A nanobody against an Actinokineospora HEAT repeat protein

The binder covers a helical surface of a HEAT repeat domain-containing protein from Actinokineospora, where valines and leucines lie among polar and mostly acidic charged residues. The binder is a nanobody (VHH) of 114 residues. Every structure and every effect on binding described here is computed, not measured.

Target sequence: MDDKSRAELLGIVRRGEVVSATDALLCIVLNEPDNRWVEQVVLECLEAGKTEAVRQLAVTCVGHIVRLHGELVDSRLRRKLDEYAKDPTYAGLVEAARDDIEVYERRGPF

Starting binder sequence: QVQLQESGGGLVQAGGSLRLSCAASGSDHPILIMGWYRQAPGKQREFVAISSGSVPADAGSVKGRFTISRDNAKNTVYLQMNSLEPEDTAVYYCNVHDENGFYWGQGTQVTVSA

This is the structural model for those sequences.
Amino acid sequence: MDDKSRAELLGIVRRGEVVSATDALLCIVLNEPDNRWVEQVVLECLEAGKTEAVRQLAVTCVGHIVRLHGELVDSRLRRKLDEYAKDPTYAGLVEAARDDIEVYERRGPF
Amino acid sequence: QVQLQESGGGLVQAGGSLRLSCAASGSDHPILIMGWYRQAPGKQREFVAISSGSVPADAGSVKGRFTISRDNAKNTVYLQMNSLEPEDTAVYYCNVHDENGFYWGQGTQVTVSA
């Protein structure tokens, strides 16, 4: 994505209503090739996401990052997964993300 | 109390096609994300495809053979599976996200014979 599109989508993630914010987060995660930047966006949502839906999607997106890029660069993402695993609202989402990590780490999409 | 109704699975010969459907009902909140996963015997659950809001996203290891689509008026997601191979044999699960969490369907069996 170009710099204008990244800034616009990130603004929607931070300040948008729940439907637009979840769409924008997923668009970033699925389409942005700079995985380090994507990891920072997802980490921000895990730490400070405005709604439960944004935080829930952010958990799922950790798995998508590994599926698409084969790695997690920032160790804080795994630590946040471990923290969220303790909350029953997120435990099932964490397990799905961990499944993706197990399948795709070090192998990428192919 | 989100309820998911999956359909469209079955037995098909290699090279054939199937279309899976999953209709979501009973949510008091907007349906945000809908998608498909699969699990073959003895393997971990595997991501297949995901769609959000008004713009479906096409992703996964089956690019070019499977297409996800969504009918927002019916809260229904579809998976069009073409050029099926025996390796596609699995239970396919619908996955739906609203503000309260993710919900999983009971799964529908797809069996592809040589």

Numbering is sequential along each chain and follows no antibody scheme. At the start, the binder's CDR1 rests on target Val19 and Leu57, CDR2 meets target Asp23 and Leu26, and CDR3 reaches target Val18, Gln56, Leu57 and Leu93. In the binder's framework, Phe47 lies against target His64 and Arg67, Gln44 hydrogen-bonds to target Glu102, and Arg45 forms a salt bridge with target Asp99.

1. When you put arginine in place of Gly53 in the binder's CDR2, predicted affinity for the target rises. The glycine only grazes target Asp23, whereas the arginine lies against target Val19 and makes a backbone hydrogen bond to Asp23. Binder Ser52 also settles against Asp23. No salt bridge appears, so the gain may owe more to fit than to charge. This mutant becomes the best design so far.

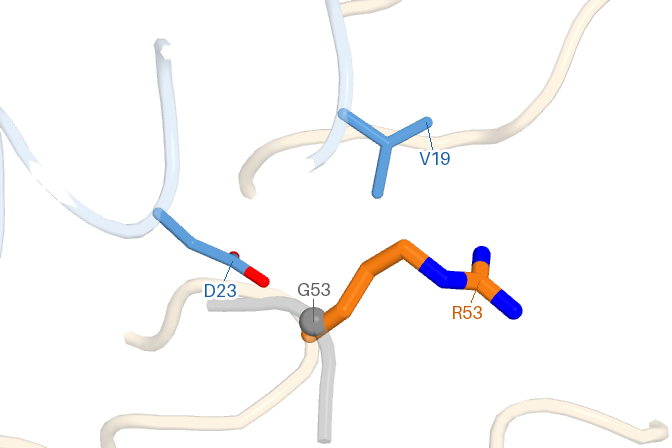
Arginine in place of Gly53, with the old side chain in gray, the new one in orange, and target Val19 and Asp23 in blue. Here and below, any dashes link polar atoms that lie close in one sampled model; only those that persist from model to model count as bonds in the text.

2. The modelled interaction between the target and the mutant with isoleucine in place of Val55 is essentially unaffected. Either side chain at this CDR2 position rests on target Cys27, and the extra carbon finds no new partner. Val55 stays.

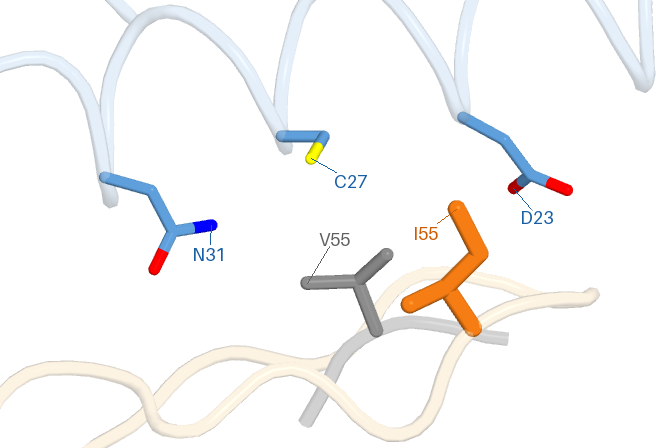
Isoleucine in place of Val55, with target Asp23, Cys27 and Asn31.

3. Our model estimates that lysine in place of Ser54 (CDR2), with isoleucine in place of Glu99 (CDR3), greatly diminishes binding. The serine hydrogen-bonds to target Asp23; the lysine lies against it and makes a backbone hydrogen bond. The isoleucine presses on target Val18, which the glutamate only skims, and binder Gln44 loses target Val103. Lysine may fit poorly beside Asp23 despite its complementary charge, but neither swap is tested alone. Both are dropped.

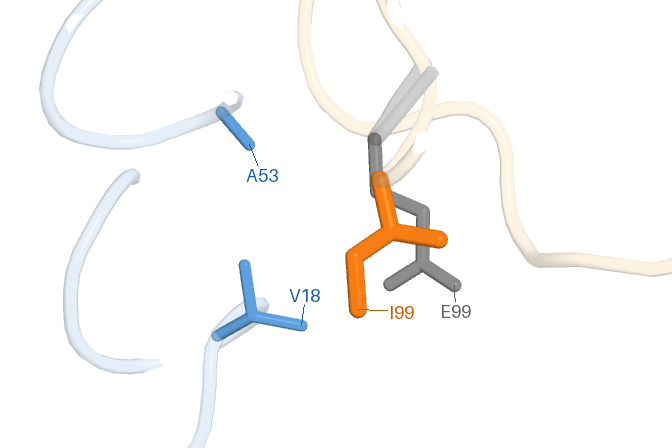
Isoleucine in place of Glu99, with target Val18 and Ala53.

4. Introduced into CDR2, arginine in place of Ser52 is a large setback for predicted binding. The serine sits against target Asp23 and hydrogen-bonds to it. The arginine forms a salt bridge there and also reaches target Leu26 and Cys27, but binder Arg53 loses its backbone hydrogen bond to Asp23. The long side chain probably unseats the loop, at a cost the salt bridge cannot repay. Ser52 stays.

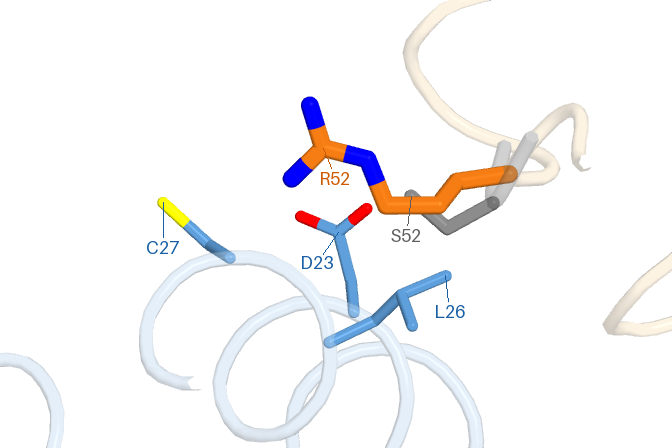
Arginine in place of Ser52, with target Asp23, Leu26 and Cys27.

5. In silico, tyrosine in place of Ile50 should sharply lower affinity for the target. This CDR2 isoleucine nestles against target Leu26 and His64. The mutant cannot be placed reliably on the target, so its contacts are unknown. A rigid aromatic ring may be too large for the space. Ile50 stays.

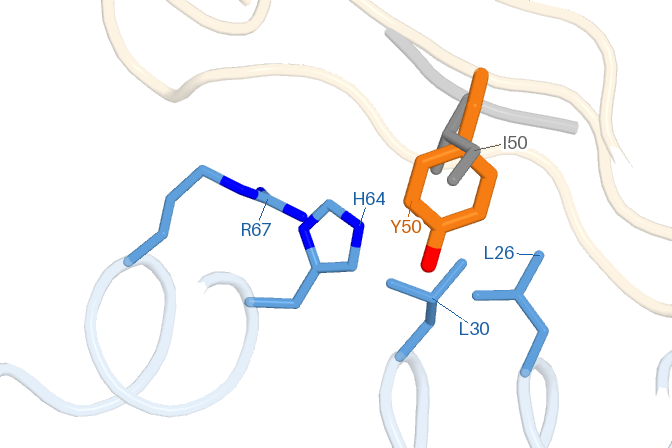
Tyrosine in place of Ile50, laid onto the earlier design's pose, with target Leu26, Leu30, His64 and Arg67.

6. When you put alanine in place of Ser52, predicted affinity for the target holds. Alanine gives up the hydrogen bond to target Asp23 but still sits against it. Binder Ser54 gains a backbone hydrogen bond to Asp23, and binder Ile33 gains contact with target Leu26. Set beside the arginine result, this suggests that small size matters more here than the hydroxyl. The swap is not carried forward.

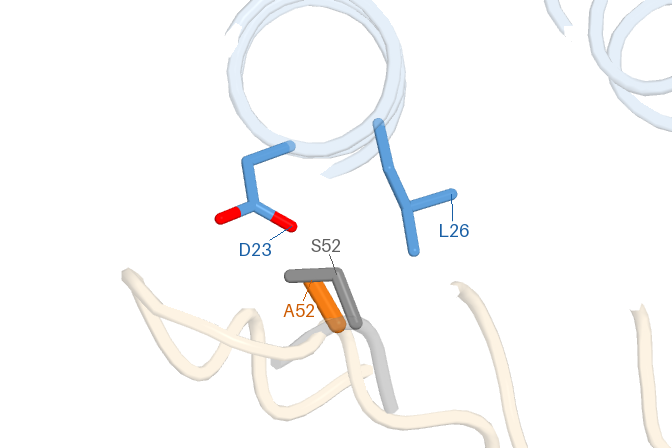
Alanine in place of Ser52, with target Asp23 and Leu26.

7. The computed interaction between the target and the mutant with valine in place of Glu99 is about the same. The CDR3 glutamate brushes target Val18, Glu52 and Ala53, while the valine makes a firmer hydrophobic contact with Val18. That contact brings no evident net gain, and Glu99 stays.

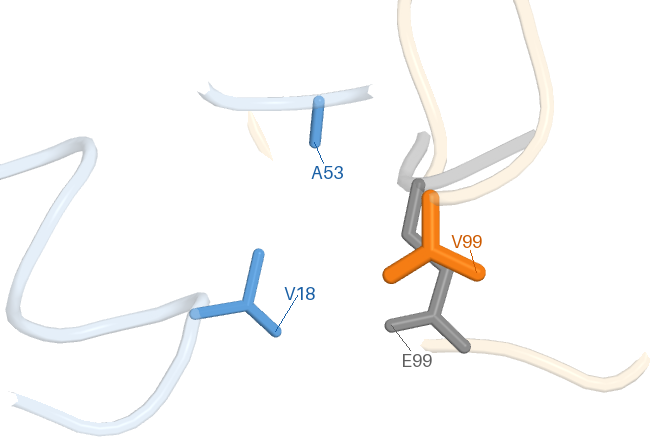
Valine in place of Glu99, with target Val18 and Ala53.

8. Our model estimates that glycine in place of Leu32 diminishes binding. The CDR1 leucine rests on target Val19, which glycine hardly reaches, and binder Pro30 and Arg53 lose their hold on Val19 too. New contacts from binder Gln44 to target Asp99 and from binder Phe102 to target Leu57 do not compensate. The leucine seems to organize a small hydrophobic cluster around Val19, and it is retained.

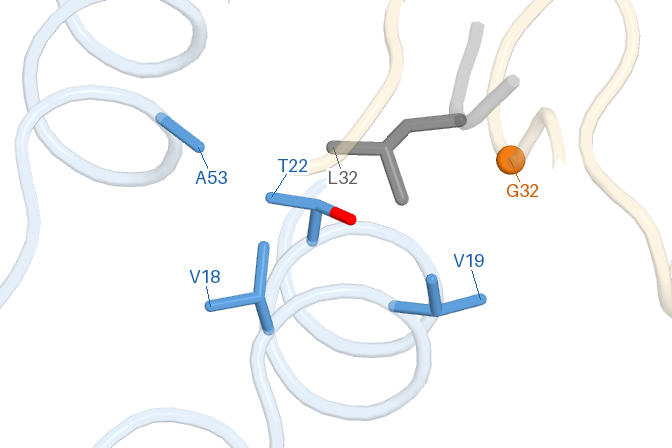
Glycine in place of Leu32, with target Val18, Val19, Thr22 and Ala53.

9. Introduced together into CDR3, asparagine in place of Asp98 and threonine in place of Asn100 are a setback for predicted binding. Both positions only skim target Gln56 before and after, and position 98 loses a faint contact with target Ala53. Binder Ile50 gains target Leu30, while binder Pro30 loses target Val19. These small shifts do not clearly explain the result. Neither swap is kept.

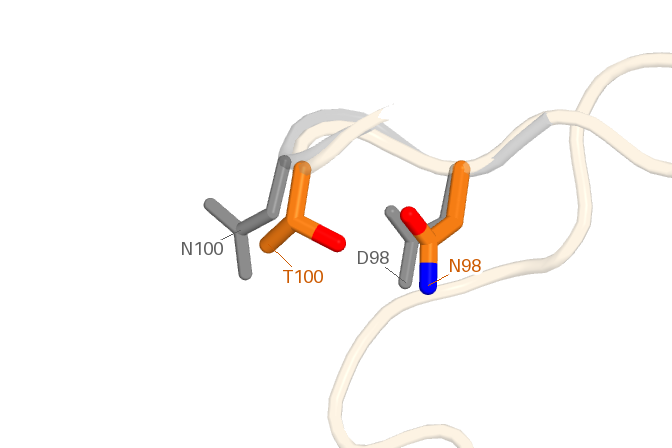
Asparagine in place of Asp98 and threonine in place of Asn100, with no target residue near enough to draw.

10. In silico, isoleucine in place of Leu32 should lower affinity for the target by a wide margin. The side chain now meets target Thr22 instead of Val19. Binder Pro30 also loses Val19, and binder Gln44 loses target Val103. Isoleucine has the same atoms as leucine but branches nearer the backbone, so shape appears to matter here beyond hydrophobicity. Leu32 stays.

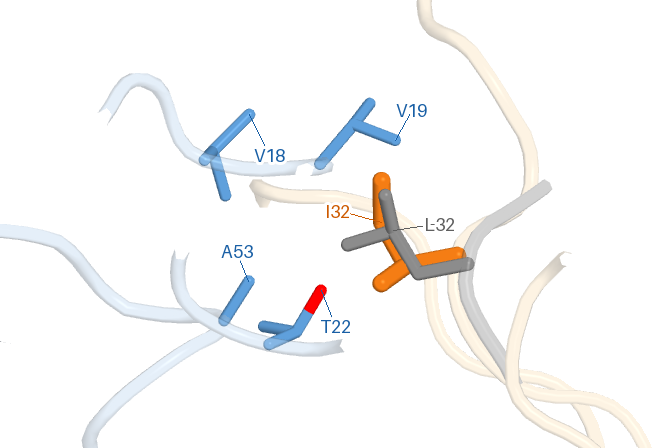
Isoleucine in place of Leu32, with target Val18, Val19, Thr22 and Ala53.

11. With tyrosine in place of Ser52 (CDR2) and leucine in place of Phe102 (CDR3), the modelled interaction suffers badly. Beforehand, the serine hydrogen-bonds to target Asp23 and the phenylalanine lies on target Gly92 and Leu93. The mutant yields no trustworthy arrangement of the complex. Crowding at position 52 would agree with the arginine result, but losing the phenylalanine ring may also count. Both swaps are dropped.

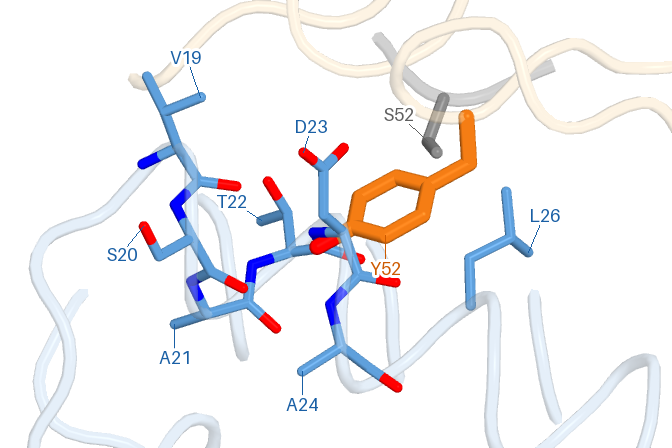
Tyrosine in place of Ser52, laid onto the earlier design's pose, with target residues including Val19, Thr22, Asp23 and Leu26.

12. Our model estimates that aspartate in place of Glu99, with valine in place of Gly101, greatly diminishes binding. The original CDR3 residues touch the target only lightly, the glutamate at Val18, Glu52 and Ala53 and the glycine at Gln56. The mutant's placement is uncertain, so contacts offer no explanation. Valine might restrict a loop shape that glycine allows, although this pair cannot show that. Neither swap is kept.

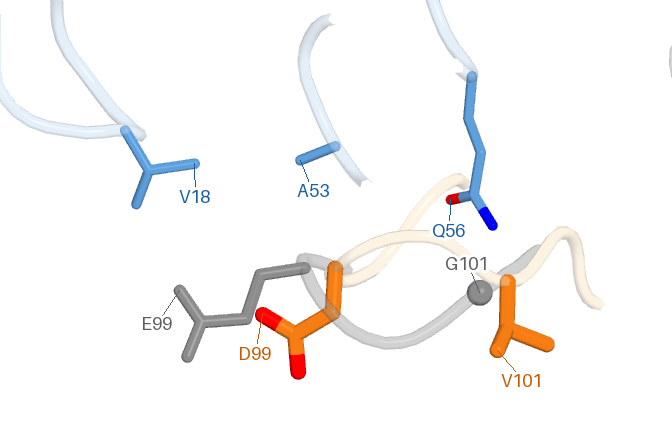
Aspartate in place of Glu99 and valine in place of Gly101, laid onto the earlier design's pose, with target Val18, Ala53 and Gln56.

13. Introduced into CDR2, glycine in place of Ala57 is an improvement for predicted binding. The alanine just grazes target Leu30 and the glycine has no consistent partner, so contacts do not account for the gain. Glycine's backbone freedom may help the loop settle. This mutant, which also carries Arg53, becomes the best design so far.

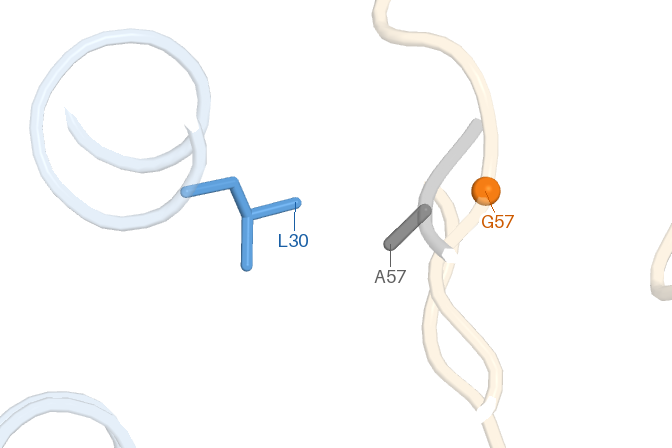
Glycine in place of Ala57, with target Leu30.

14. In silico, alanine in place of Pro56 (CDR2), with leucine in place of His97 (CDR3), should raise affinity for the target. Position 56 stays in light contact with target Leu30, while position 97 moves from target Leu93 to Ala53. Binder Ile33 and Val55 both gain target Leu26, and binder Gln44 gains target Asp99, although binder Arg53 loses its backbone hydrogen bond to target Asp23. Better hydrophobic packing is a plausible cause, but neither swap can take the credit alone. Both join the best design so far.

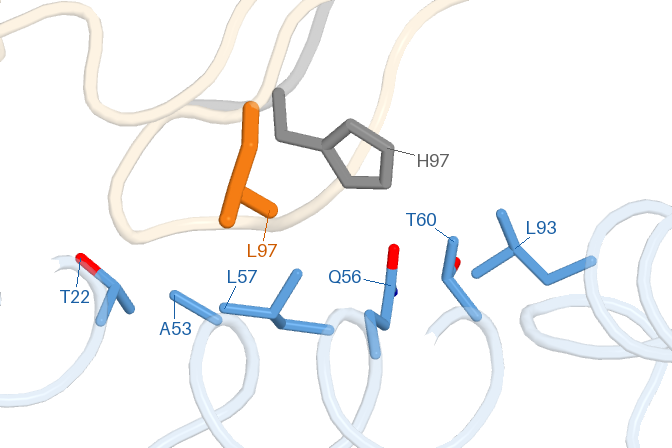
Leucine in place of His97, with target Thr22, Ala53, Gln56, Leu57, Thr60 and Leu93.

15. When you put leucine in place of Arg53 and tyrosine in place of Gly101, predicted affinity holds. The arginine by now only brushes target Val19 and Asp23, and the leucine restores a backbone hydrogen bond to Asp23. The tyrosine lies across target Glu52, Gln56 and Thr89, where glycine skims just the first two. However, binder Pro30 loses target Val19 and binder Ile33 loses target Leu26, so gains and losses may cancel. Neither swap is carried forward.

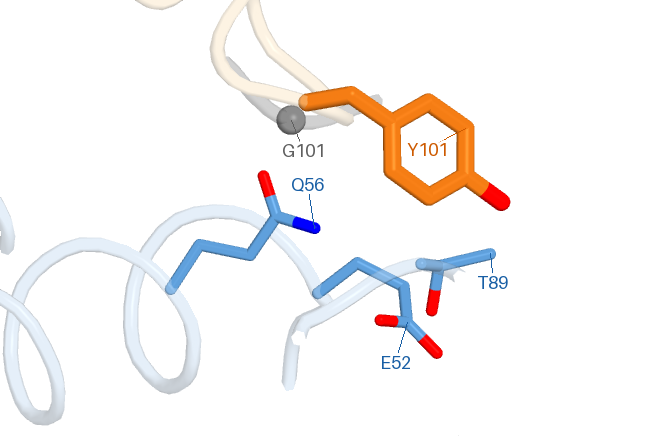
Tyrosine in place of Gly101, with target Glu52, Gln56 and Thr89.

16. With asparagine in place of Asp98 and arginine in place of Gly101, the computed interaction is largely unaffected. Position 98 remains at the fringe of target Ala53. The arginine grazes target Gln56 and Thr89 and forms no salt bridge with target Glu52, which the glycine brushes. Binder Pro30 and Ile33 again lose target Val19 and Leu26, respectively. The best design so far is unchanged.

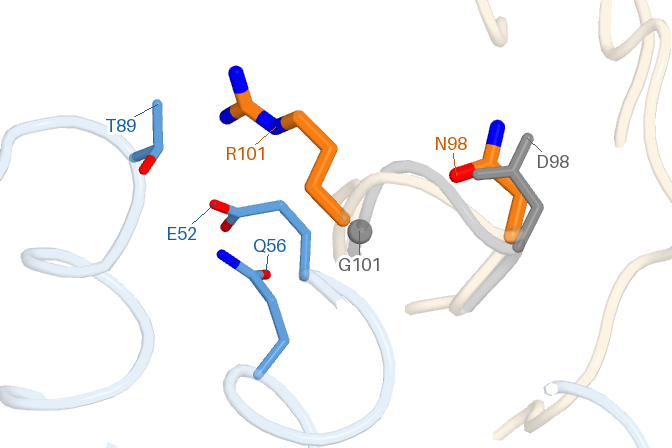
Arginine in place of Gly101 and asparagine in place of Asp98, with target Glu52, Gln56 and Thr89.

17. Our model estimates that aspartate in place of Glu99 leaves binding about the same. In the best design so far, the glutamate rests on target Val18 and shares a backbone-to-backbone hydrogen bond with target Ala53. The shorter aspartate only skims these and target Glu52, so those contacts seem dispensable. This hints that valine at 101, or the pairing, caused the loss in mutant 12, though the rest of the binder has since changed. Glu99 stays.

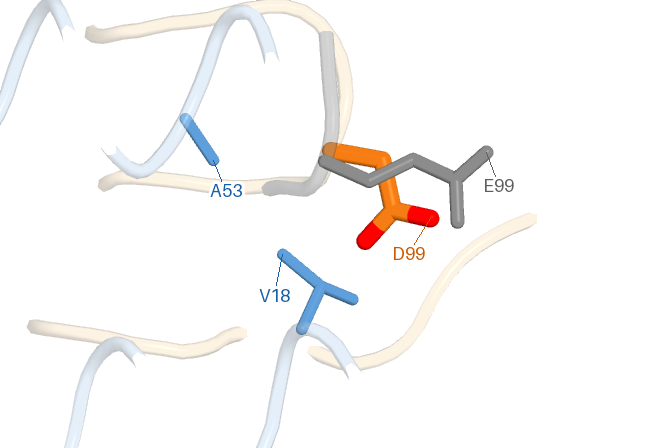
Aspartate in place of Glu99, with target Val18 and Ala53.

The best design overall is mutant 14, with arginine in place of Gly53, alanine in place of Pro56, glycine in place of Ala57 and leucine in place of His97. Its predicted binding is far better than that of the starting design, and its interface is modelled with confidence.

Final binder sequence: QVQLQESGGGLVQAGGSLRLSCAASGSDHPILIMGWYRQAPGKQREFVAISSRSVAGDAGSVKGRFTISRDNAKNTVYLQMNSLEPEDTAVYYCNVLDENGFYWGQGTQVTVSA

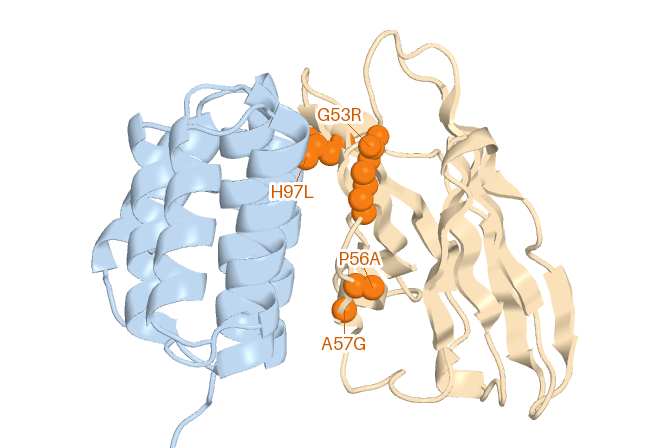
The whole final complex, with the target in pale blue, the binder in pale orange, and side chains that differ from the start as orange spheres.

The predictions favor a binder that covers this target's hydrophobic patches with closely fitted aliphatic side chains. Binder Pro30 and Leu32 cover target Val19, binder Ile33, Ile50 and Val55 gather around target Leu26, and binder Leu97 meets target Ala53. Aromatic rings extend the interface, with binder Phe47 on target His64 and Arg67, and binder Phe102 on target Gln56, Leu57 and Leu93. Hydrogen bonds run from binder Ser52 and Ser54 to target Asp23, and from binder Gln44 to target Glu102. Several of these positions are never varied alone, so their roles are inferred from the modelled structure.

Along the binder, the predictions favor leucine at 32, isoleucine at 50, a small residue such as serine or alanine at 52, arginine over glycine at 53, glycine at 57, and alanine at 56 together with leucine at 97. Position 55 accepts valine or isoleucine, and position 99 accepts glutamate, valine or aspartate. They argue against glycine or isoleucine at 32, tyrosine at 50, and bulk at 52, even when it brings a salt bridge. Lysine at 54, isoleucine at 99, threonine at 100, valine at 101 and leucine at 102 also call for caution, although each appears only as half of an unfavorable pair.